The target is a DUF4160 domain-containing protein from Clostridia. Its binding site combines a helical surface with neighboring loops, and the binder is a 123-residue nanobody (VHH). All structures and binding effects described here are computed, and none has been measured.

Target sequence: MPTICEFLGYKVYMFYQDHSPPHIHVIGKGFRAALSIPEGKLLAGTLPRRVQGVAKMWVRQEATALMQNWLRAEAGEVLQQVKPPEGW

Starting nanobody: DVQLVESGGGLVQAGGSLRLSCAASGFTFNIDLMYWGRQAPGKGREWVSGIKSDGSQTYYASSVKGRFTISRDNAKNTLYLQMNNLKPEDTALYYCATIKYLDSNYLSAATYWGQGTQVTVSS

Predicted starting complex, target first:
């Protein structure tokens, strides 16, 4: 599964799951979590508090690009890179 | 159990405007996001614009930002898309969608789709 973004030593992945809300995976430094789109709500796993805060802000800021990728994932299409959090 | 019915499509000249409506009926609470997507012939689906259930946040694809405005009327369970300065590349079937969470832990969801309304923009 290719990454769609990286920041703070974490990689972001997306893969479509039927009957799941739109979401991303943030994985790095021994942590992994799933966050909802567009809210960036923690659905599963854990992240350090600062990383969780940055990831949530990023999801909300980039929600349009992330939702477009969710549609691509549902259709089995190639995902596009999403710009990382500003100032990180 | 949610029905979505789009209306307001039609034929319009480039530079013109249309207002789309999406009437939601059935069971609509626990909805987090409503959105408009579109699909042109021979192309994949494109996410156009979204709005949070409480109206607190709107989202726009870069291709429509500044030209399209999403809004909602929660009392009528209706989603709107005001489309201004239309271009031929906006020609597509426009559909609304909603994501309804199926449990209080937000671990399961269903997506509901409308049948769509055709927008055709002539040059």
């Amino acid at each position: 599964m290719p990454t769609i973004c990286e920041f703070l030593g974490y990689k972001v992945y997306m893969f479509y799951q039927d009957h799941s809300p739109p979401h991303i995976h943030v994985i790095g430094k021994g942590f992994r979590a799933a966050l909802s789109i567009p809210e960036g709500k923690l659905l599963a796993g854990t992240l350090p508090r600062r990383v969780q805060g940055v990831a949530k802000m990023w999801v909300r800021q980039e929600a349009t690009a992330l939702m477009q990728n969710w549609l691509r994932a549902e259709a089995g299409e190639v995902l596009q890179q999403v710009k990382p959090p500003e100032g990180w | 159990d949610v029905q979505l019915v789009e209306s307001g499509g039609g034929l319009v000249q480039a530079g013109g405007s249309l207002r789309l409506s999406c009437a939601a009926s059935g069971f609509t609470f626990n909805i987090d996001l409503m959105y408009w997507g579109r699909q042109a012939p021979g192309k994949g689906r494109e996410w156009v614009s979204g709005i949070k259930s409480d109206g607190s946040q709107t989202y726009y694809a870069s291709s429509v930002k500044g030209r399209f405005t999403i809004s909602r009327d929660n009392a009528k369970n209706t989603l709107y898309l005001q489309m201004n300065n239309l271009k031929p590349e906006d020609t597509a079937l426009y559909y609304c969608a909603t994501i309804k969470y199926l449990d209080s832990n937000y671990l399961s969801a269903a997506t509901y789709w409308g049948q769509g309304t055709q927008v055709t923009v002539s040059s």

Numbering is sequential along each chain and follows no antibody scheme. In the starting model, the binder's framework meets the helical surface: Trp47 lies against target Thr64, Met67 and Leu71, Arg45 forms a salt bridge with target Glu74, and both hydrogen-bond through their backbones to target Gln68. The complementarity-determining regions (CDRs) mainly engage the target loops at His19 to Pro22 and Pro38 to Leu43. Each trial makes replacements in the parent, the best binder up to that point, and is compared with it.

In trial 1, Asp32Asn/Tyr59Val/Leu107Lys is predicted to underperform the parent. The set removes a negative charge near target Glu39, but also the CDR2 ring resting on target Pro38 and Ala63 and the CDR3 leucine against target Leu43. Lost packing may outweigh any electrostatic relief, although the variant cannot be placed reliably.

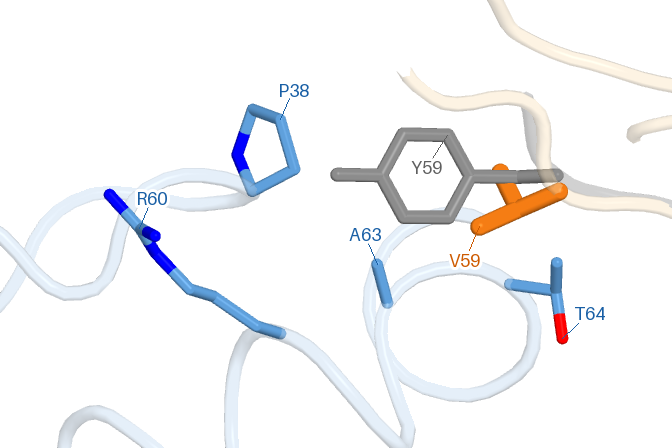
Tyr59Val overlaid on the parent's pose, with the old side chain gray, the new one orange, and target Pro38, Arg60, Ala63 and Thr64 blue. These views use one predicted model apiece and draw its polar contacts as dashes; some don't hold up in repeat predictions, and the text doesn't count them.

Bearing Ala109Leu, the binder of trial 2 is expected to bind less strongly. In the parent, this CDR3 alanine shares a backbone-to-backbone hydrogen bond with target His19 and sits against target Pro21. No dependable complex emerges with leucine, whose bulk plausibly keeps the two backbones apart.

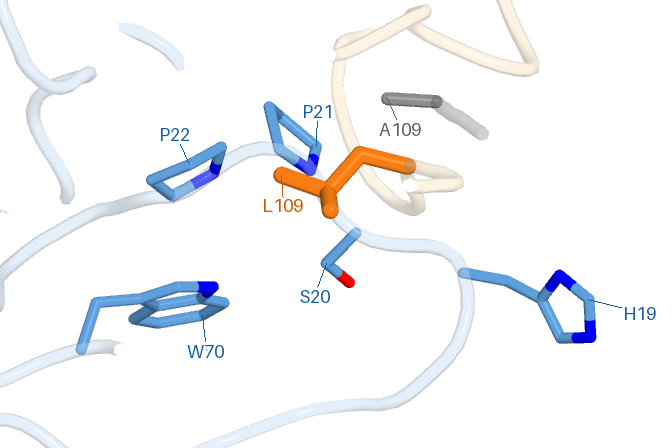
Ala109Leu overlaid on the parent's pose, beside target His19, Ser20, Pro21, Pro22 and Trp70.

Under Leu33Ile/Tyr35Asn/Leu107Ile in trial 3, the modelled interface becomes weaker. The parent's Leu33 (CDR1) and Leu107 rest on target Pro38 and Leu43, respectively, while its Tyr35 (CDR1) grazes target Met67 and Leu71. Altered branching or a small polar amide may fit these nonpolar surfaces less well, but the new contacts are uncertain.

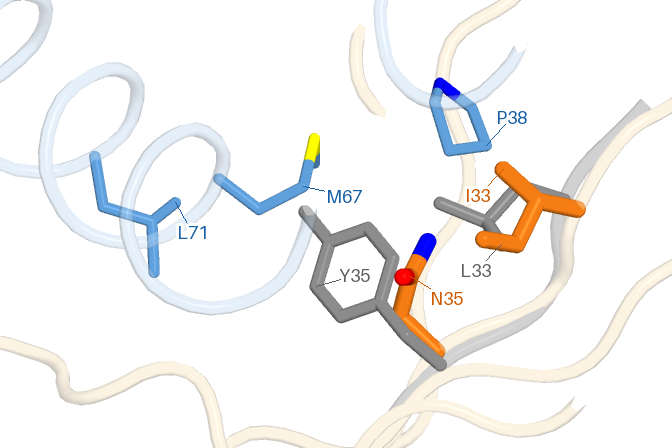
Leu33Ile/Tyr35Asn overlaid on the parent's pose, near target Pro38, Met67 and Leu71.

In trial 4, the CDR3 change Leu107Arg/Ala110Arg helps predicted binding and is carried forward. Binder position 107 exchanges its packing on target Leu43 for glancing contact with target His19, Ser20, Pro21 and Leu43, and position 110, previously without steady contact, just reaches target His19. Binder Asp32 also no longer lies close to the like charge of target Glu39. Reduced repulsion may contribute, but neither arginine can be credited separately.

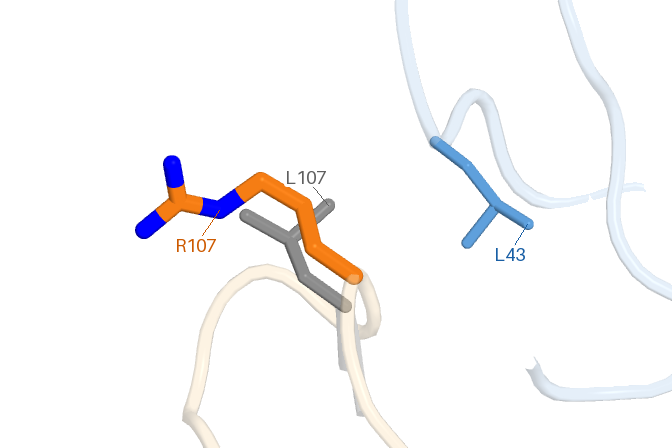
Leu107Arg beside target Leu43.

In trial 5, Leu33Val/Asn105Val is computed to fall far below the new parent. There, binder Leu33 spans target Pro38 and Met67, and Asn105 in CDR3 skims target Leu43. Valine may be too short to fill the leucine's place, though without a trustworthy model of the complex either replacement could be responsible.

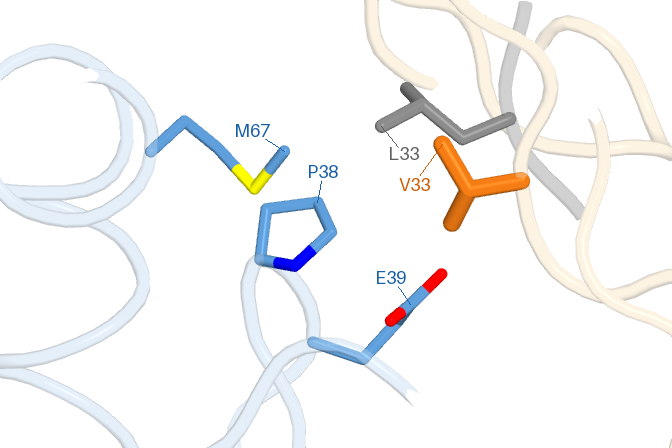
Leu33Val with target Pro38, Glu39 and Met67.

With Asp32Gly in CDR1, the binder of trial 6 is predicted to bind more strongly and becomes the parent. Neither the aspartate nor the glycine holds a steady target contact, and binder Arg45 loses its packing on target Leu71, so the contacts do not explain the gain. Removing a charge or freeing the loop's backbone are possible causes.

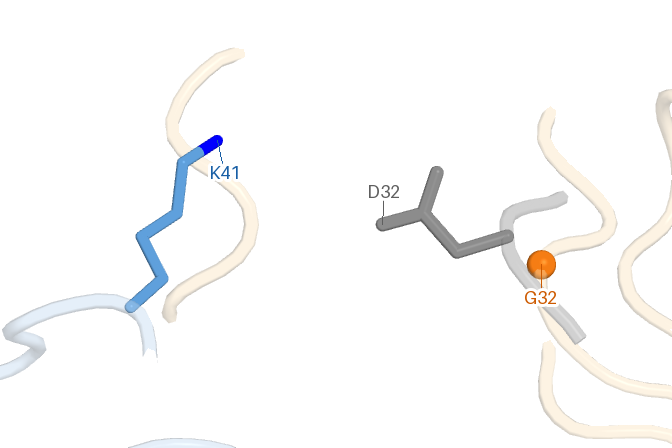
Asp32Gly with target Lys41.

Under Tyr35Met/Tyr59Leu/Ala109Tyr in trial 7, the interface is expected to become much weaker. The binder gives up the rings that lie on target Met67 (Tyr35) and on target Pro38 and Ala63 (Tyr59), and gains one where its backbone meets target His19. The variant's placement is unresolved, but crowding at position 109 would agree with trial 2.

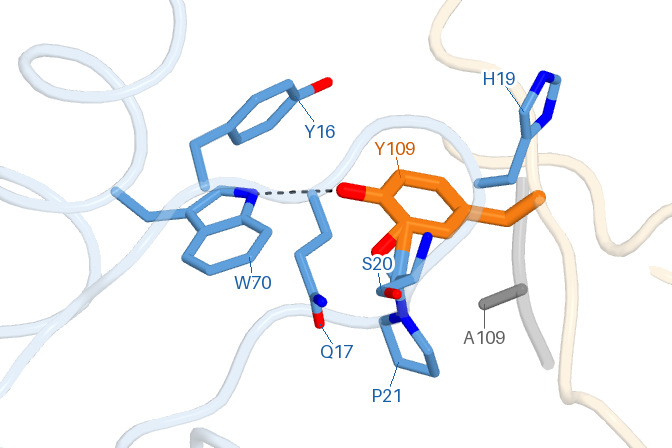
Ala109Tyr among target Tyr16, Gln17, His19, Ser20, Pro21 and Trp70.

In trial 8, the CDR3 change Ser108Gln/Arg110Tyr greatly hurts predicted binding. Glutamine brushes target His19 and Pro21 as serine does, and tyrosine settles against target His19, which arginine only just reaches. These contacts do not account for the loss, and they show that added packing need not improve a design.

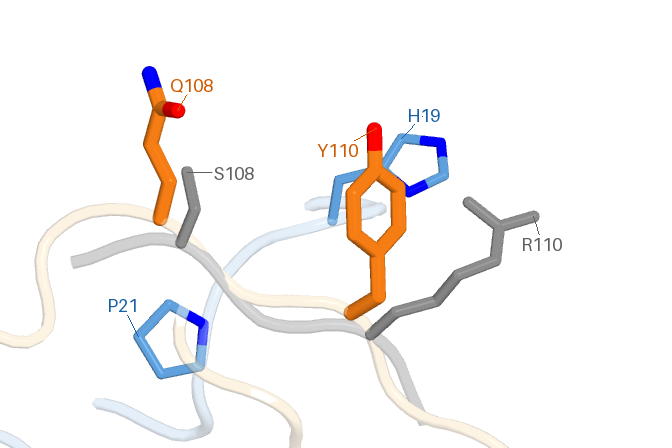
Ser108Gln/Arg110Tyr beside target His19 and Pro21.

In trial 9, Leu33Trp/Arg107Tyr is predicted to underperform the parent by a wide margin. Large rings replace the leucine on target Pro38 and Met67 and the flexible arginine that skirts target His19 to Pro21 and Leu43. They may be hard to accommodate, although no reliable binding geometry is available to confirm this.

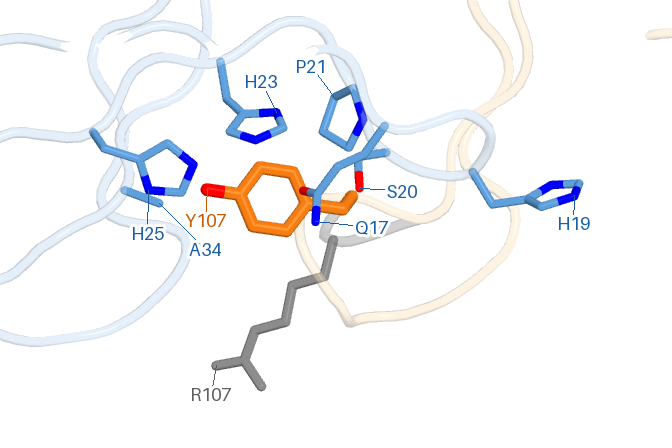
Arg107Tyr overlaid on the parent's pose, near target Gln17, His19, Ser20, Pro21, His23 and His25.

Bearing Lys52Arg/Ala109Tyr, the binder of trial 10 is expected to bind far less strongly. The CDR2 replacement preserves the charge of a lysine that now touches target Glu39 only lightly, whereas tyrosine greatly enlarges the alanine against target His19 and Pro21. The latter seems the likelier cause, though it is not isolated and the complex is poorly defined.

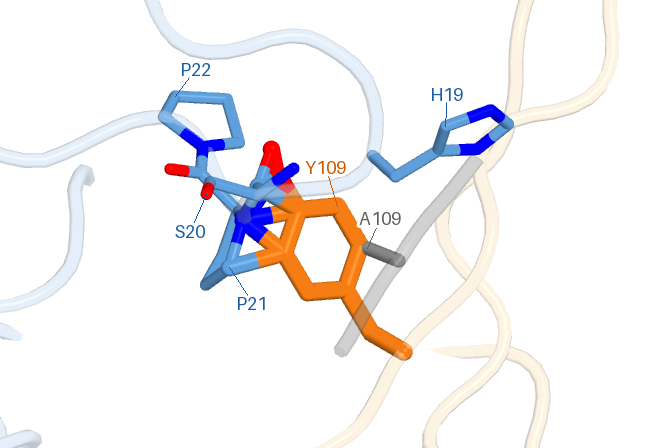
Ala109Tyr beside target His19, Ser20, Pro21 and Pro22.

Under Tyr35Asn/Tyr106Asn/Ser108Ala in trial 11, the computed interface weakens sharply. In the parent, Tyr35 lies on target Met67, Tyr106 in CDR3 lies on target Lys41, and Ser108 grazes target His19 and Pro21. The variant has no well-supported position on the target, perhaps because short amides cannot cover the surfaces that the rings do.

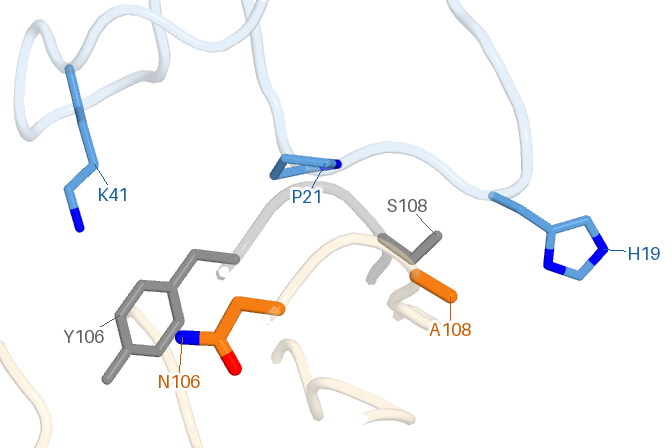
Tyr106Asn/Ser108Ala overlaid on the parent's pose, with target His19, Pro21 and Lys41.

In trial 12, Met34Ser/Ser53Arg/Gly55Ser improves predicted binding and is carried forward. None of these CDR1 and CDR2 positions steadily contacts the target before or after. Elsewhere, binder Arg45 regains its packing on target Leu71 and hydrogen-bonds to that residue's backbone, while binder Arg107 gains a hydrogen bond to the backbone of target Leu43. The benefit appears indirect, possibly through the seating of the loops, and cannot be assigned to one replacement.

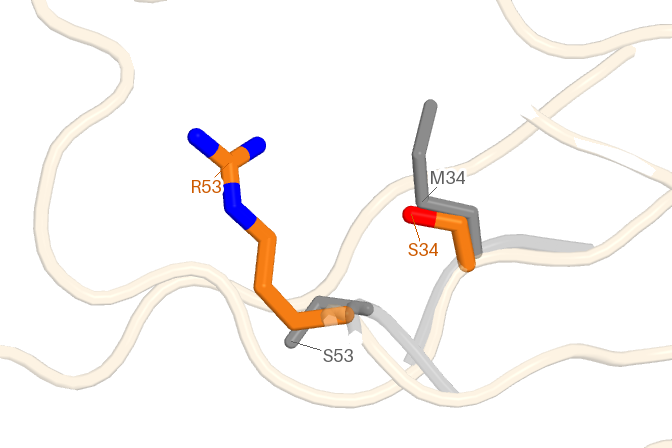
Met34Ser/Ser53Arg, with no target residue near enough to be drawn.

In trial 13, Ile99Met/Arg107Tyr/Ala109Gln is computed to perform far worse than the new parent. The set alters the CDR3 residues that pack on target Pro22, bond to the backbone of target Leu43 and sit against target His19 and Pro21, respectively. The new contacts cannot be established, but disruption of this close fit is a reasonable inference.

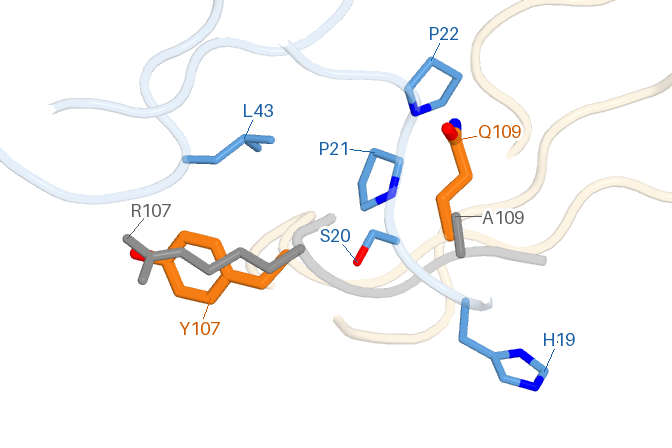
Arg107Tyr/Ala109Gln with target His19, Ser20, Pro21, Pro22 and Leu43.

With Leu33Tyr/Ile99Leu/Leu102Asn, the binder of trial 14 is predicted to bind much less strongly. Its Tyr33 keeps target Pro38 but loses target Met67, its Leu99 reaches target Pro21 as well as Pro22, and its Asn102 in CDR3 gives up a faint contact with target His19. Binder Lys52 now packs on target Glu39 but approaches the like charge of target Arg60, and binder Arg45 loses its hydrogen bond to target Leu71. The losses and the repulsion may together outweigh the added packing.

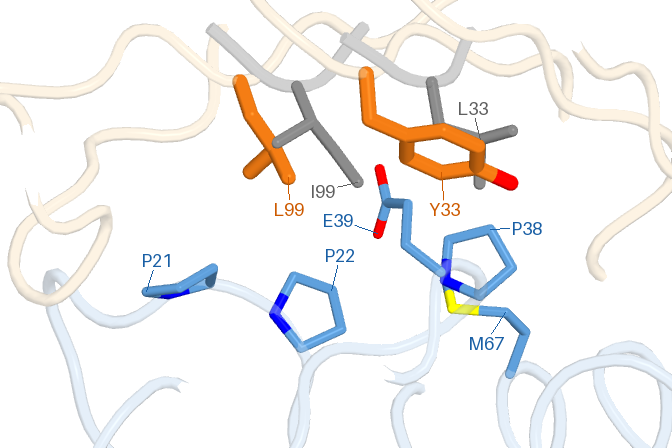
Leu33Tyr/Ile99Leu with target Pro21, Pro22, Pro38, Glu39 and Met67.

Under Ser108Ala in trial 15, the modelled interface is about as strong as before, and the parent is retained. Alanine makes the same marginal contact with target His19 and Pro21 as serine, suggesting that the hydroxyl contributes little. By inference, the loss in trial 11 owes more to the tyrosine replacements.

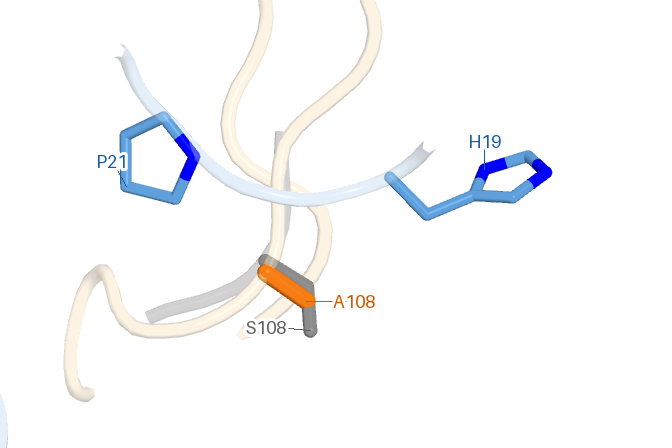
Ser108Ala beside target His19 and Pro21.

In trial 16, Leu33Trp hurts predicted binding. Tryptophan lies against target Pro38 and Met67 as leucine does, but the hydrogen bond from binder Arg45 to the backbone of target Leu71 disappears. The larger side chain may shift the binder enough to disturb its framework contacts.

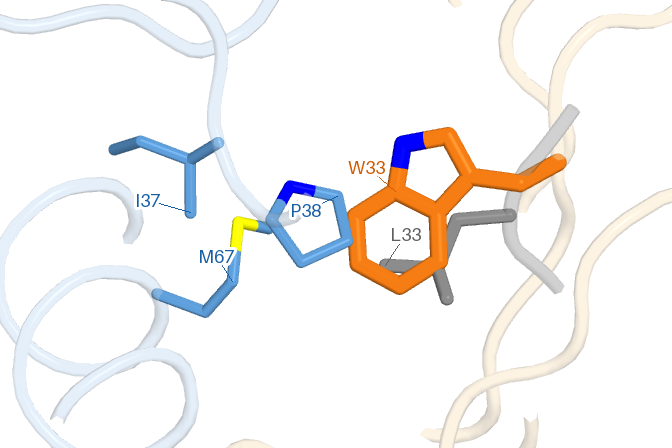
Leu33Trp with target Ile37, Pro38 and Met67.

In trial 17, Lys52Tyr is expected to underperform the parent. Where lysine scarcely reaches target Glu39, tyrosine hydrogen-bonds to it and packs against both it and target Pro38. Binder Arg45, however, again loses its hydrogen bond to target Leu71, so the closer local contact may come at the expense of the overall fit.

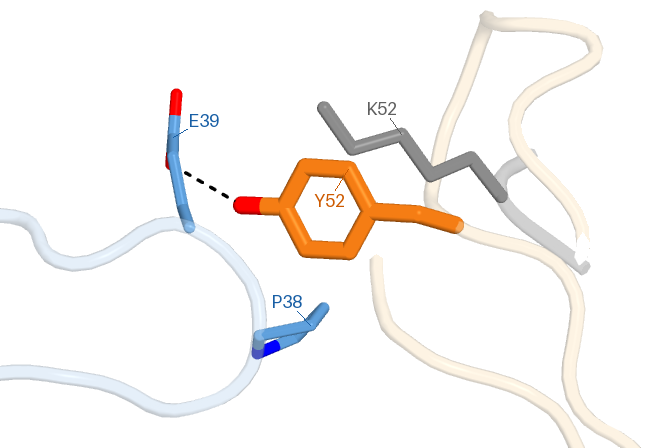
Lys52Tyr beside target Pro38 and Glu39.

Bearing Lys52Asn/Ser108Tyr, the binder of trial 18 binds with roughly unchanged predicted strength, and the parent is kept. Asparagine drops the light contact with target Glu39, tyrosine only grazes target His19 and Pro21 as serine does, and binder Arg107 loses its hydrogen bond to target Leu43. Unless the replacements offset each other, neither that bond nor the lysine's charge appears essential.

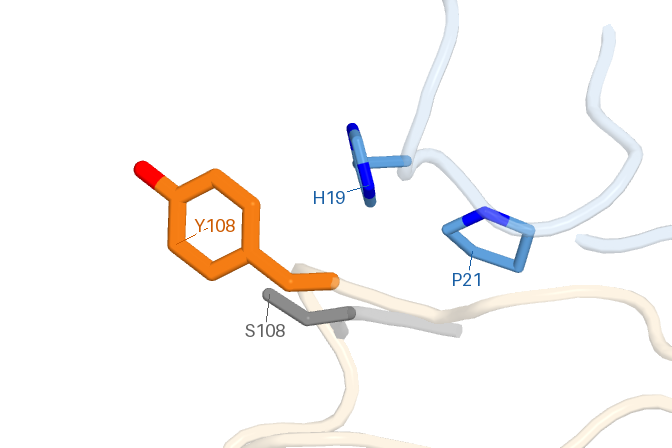
Ser108Tyr beside target His19 and Pro21.

Under Tyr35His/Ile99Ala/Arg107Lys in trial 19, the interface is predicted to become much weaker. Smaller side chains replace those that cover target Met67 and Pro22 and reach the backbone of target Leu43. Reduced nonpolar packing is a plausible cause, but the variant's arrangement on the target is too uncertain to tell.

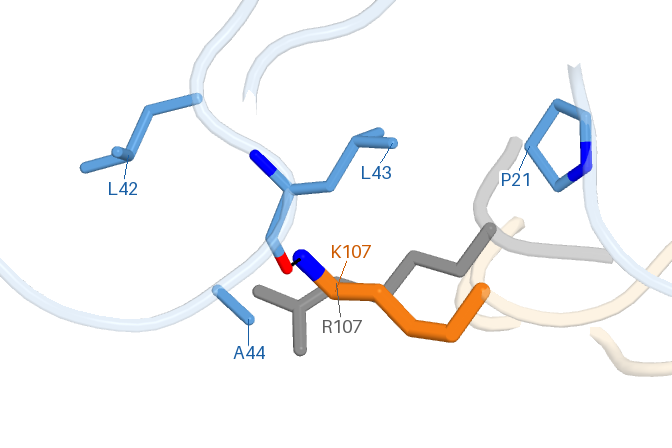
Arg107Lys with target Pro21, Leu42, Leu43 and Ala44.

The best design overall is that of trial 12, which carries Asp32Gly/Met34Ser/Ser53Arg/Gly55Ser/Leu107Arg/Ala110Arg. It is predicted to bind far better than the starting nanobody, and its interface is modelled with confidence.

Final sequence: DVQLVESGGGLVQAGGSLRLSCAASGFTFNIGLSYWGRQAPGKGREWVSGIKRDSSQTYYASSVKGRFTISRDNAKNTLYLQMNNLKPEDTALYYCATIKYLDSNYRSARTYWGQGTQVTVSS

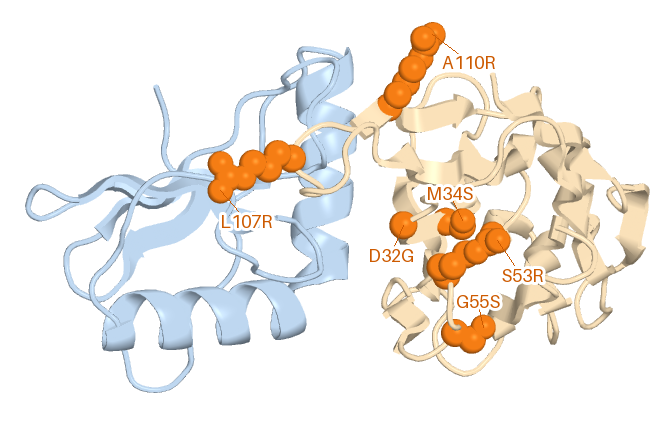
The whole final complex, with the target pale blue, the binder pale orange and the side chains that differ from the start as orange spheres.

The predictions favor a binder that covers the target's helical surface with its framework and the adjoining loops with its CDRs. In the framework, Trp47 packs on target Thr64, Met67, Gln68 and Leu71, Trp113 lies on target Leu71, and the backbone of Tyr60 hydrogen-bonds to target Thr64. Binder Arg45 pairs with target Glu74 and bonds to target Gln68 and Leu71. No trial replaces these residues, so the case for them rests on modelled contacts.

In the CDRs, the favored pattern is a medium-sized aliphatic residue, Leu33, on target Pro38 and Met67, with the aromatic Tyr35 on target Met67 and Tyr59 on target Pro38 and Ala63. Binder Ile99 supplies nonpolar packing on target Pro22, and the unvaried Tyr101 covers target Pro21 while hydrogen-bonding to target Glu39. A small residue, Ala109, suits the close backbone approach to target His19. Of these preferences, only those at positions 33 and 109 are supported by single replacements. The predictions also favor arginines at binder positions 107 and 110 as a pair, glycine at 32, and Ser34, Arg53 and Ser55 as a set, while position 108 appears comparatively tolerant.

The models argue against enlarging binder Ala109, placing large rings at binder positions 33 or 52, and stripping several packing side chains at once. They also disfavor variants that lose the hydrogen bond between binder Arg45 and target Leu71, even when contact increases elsewhere.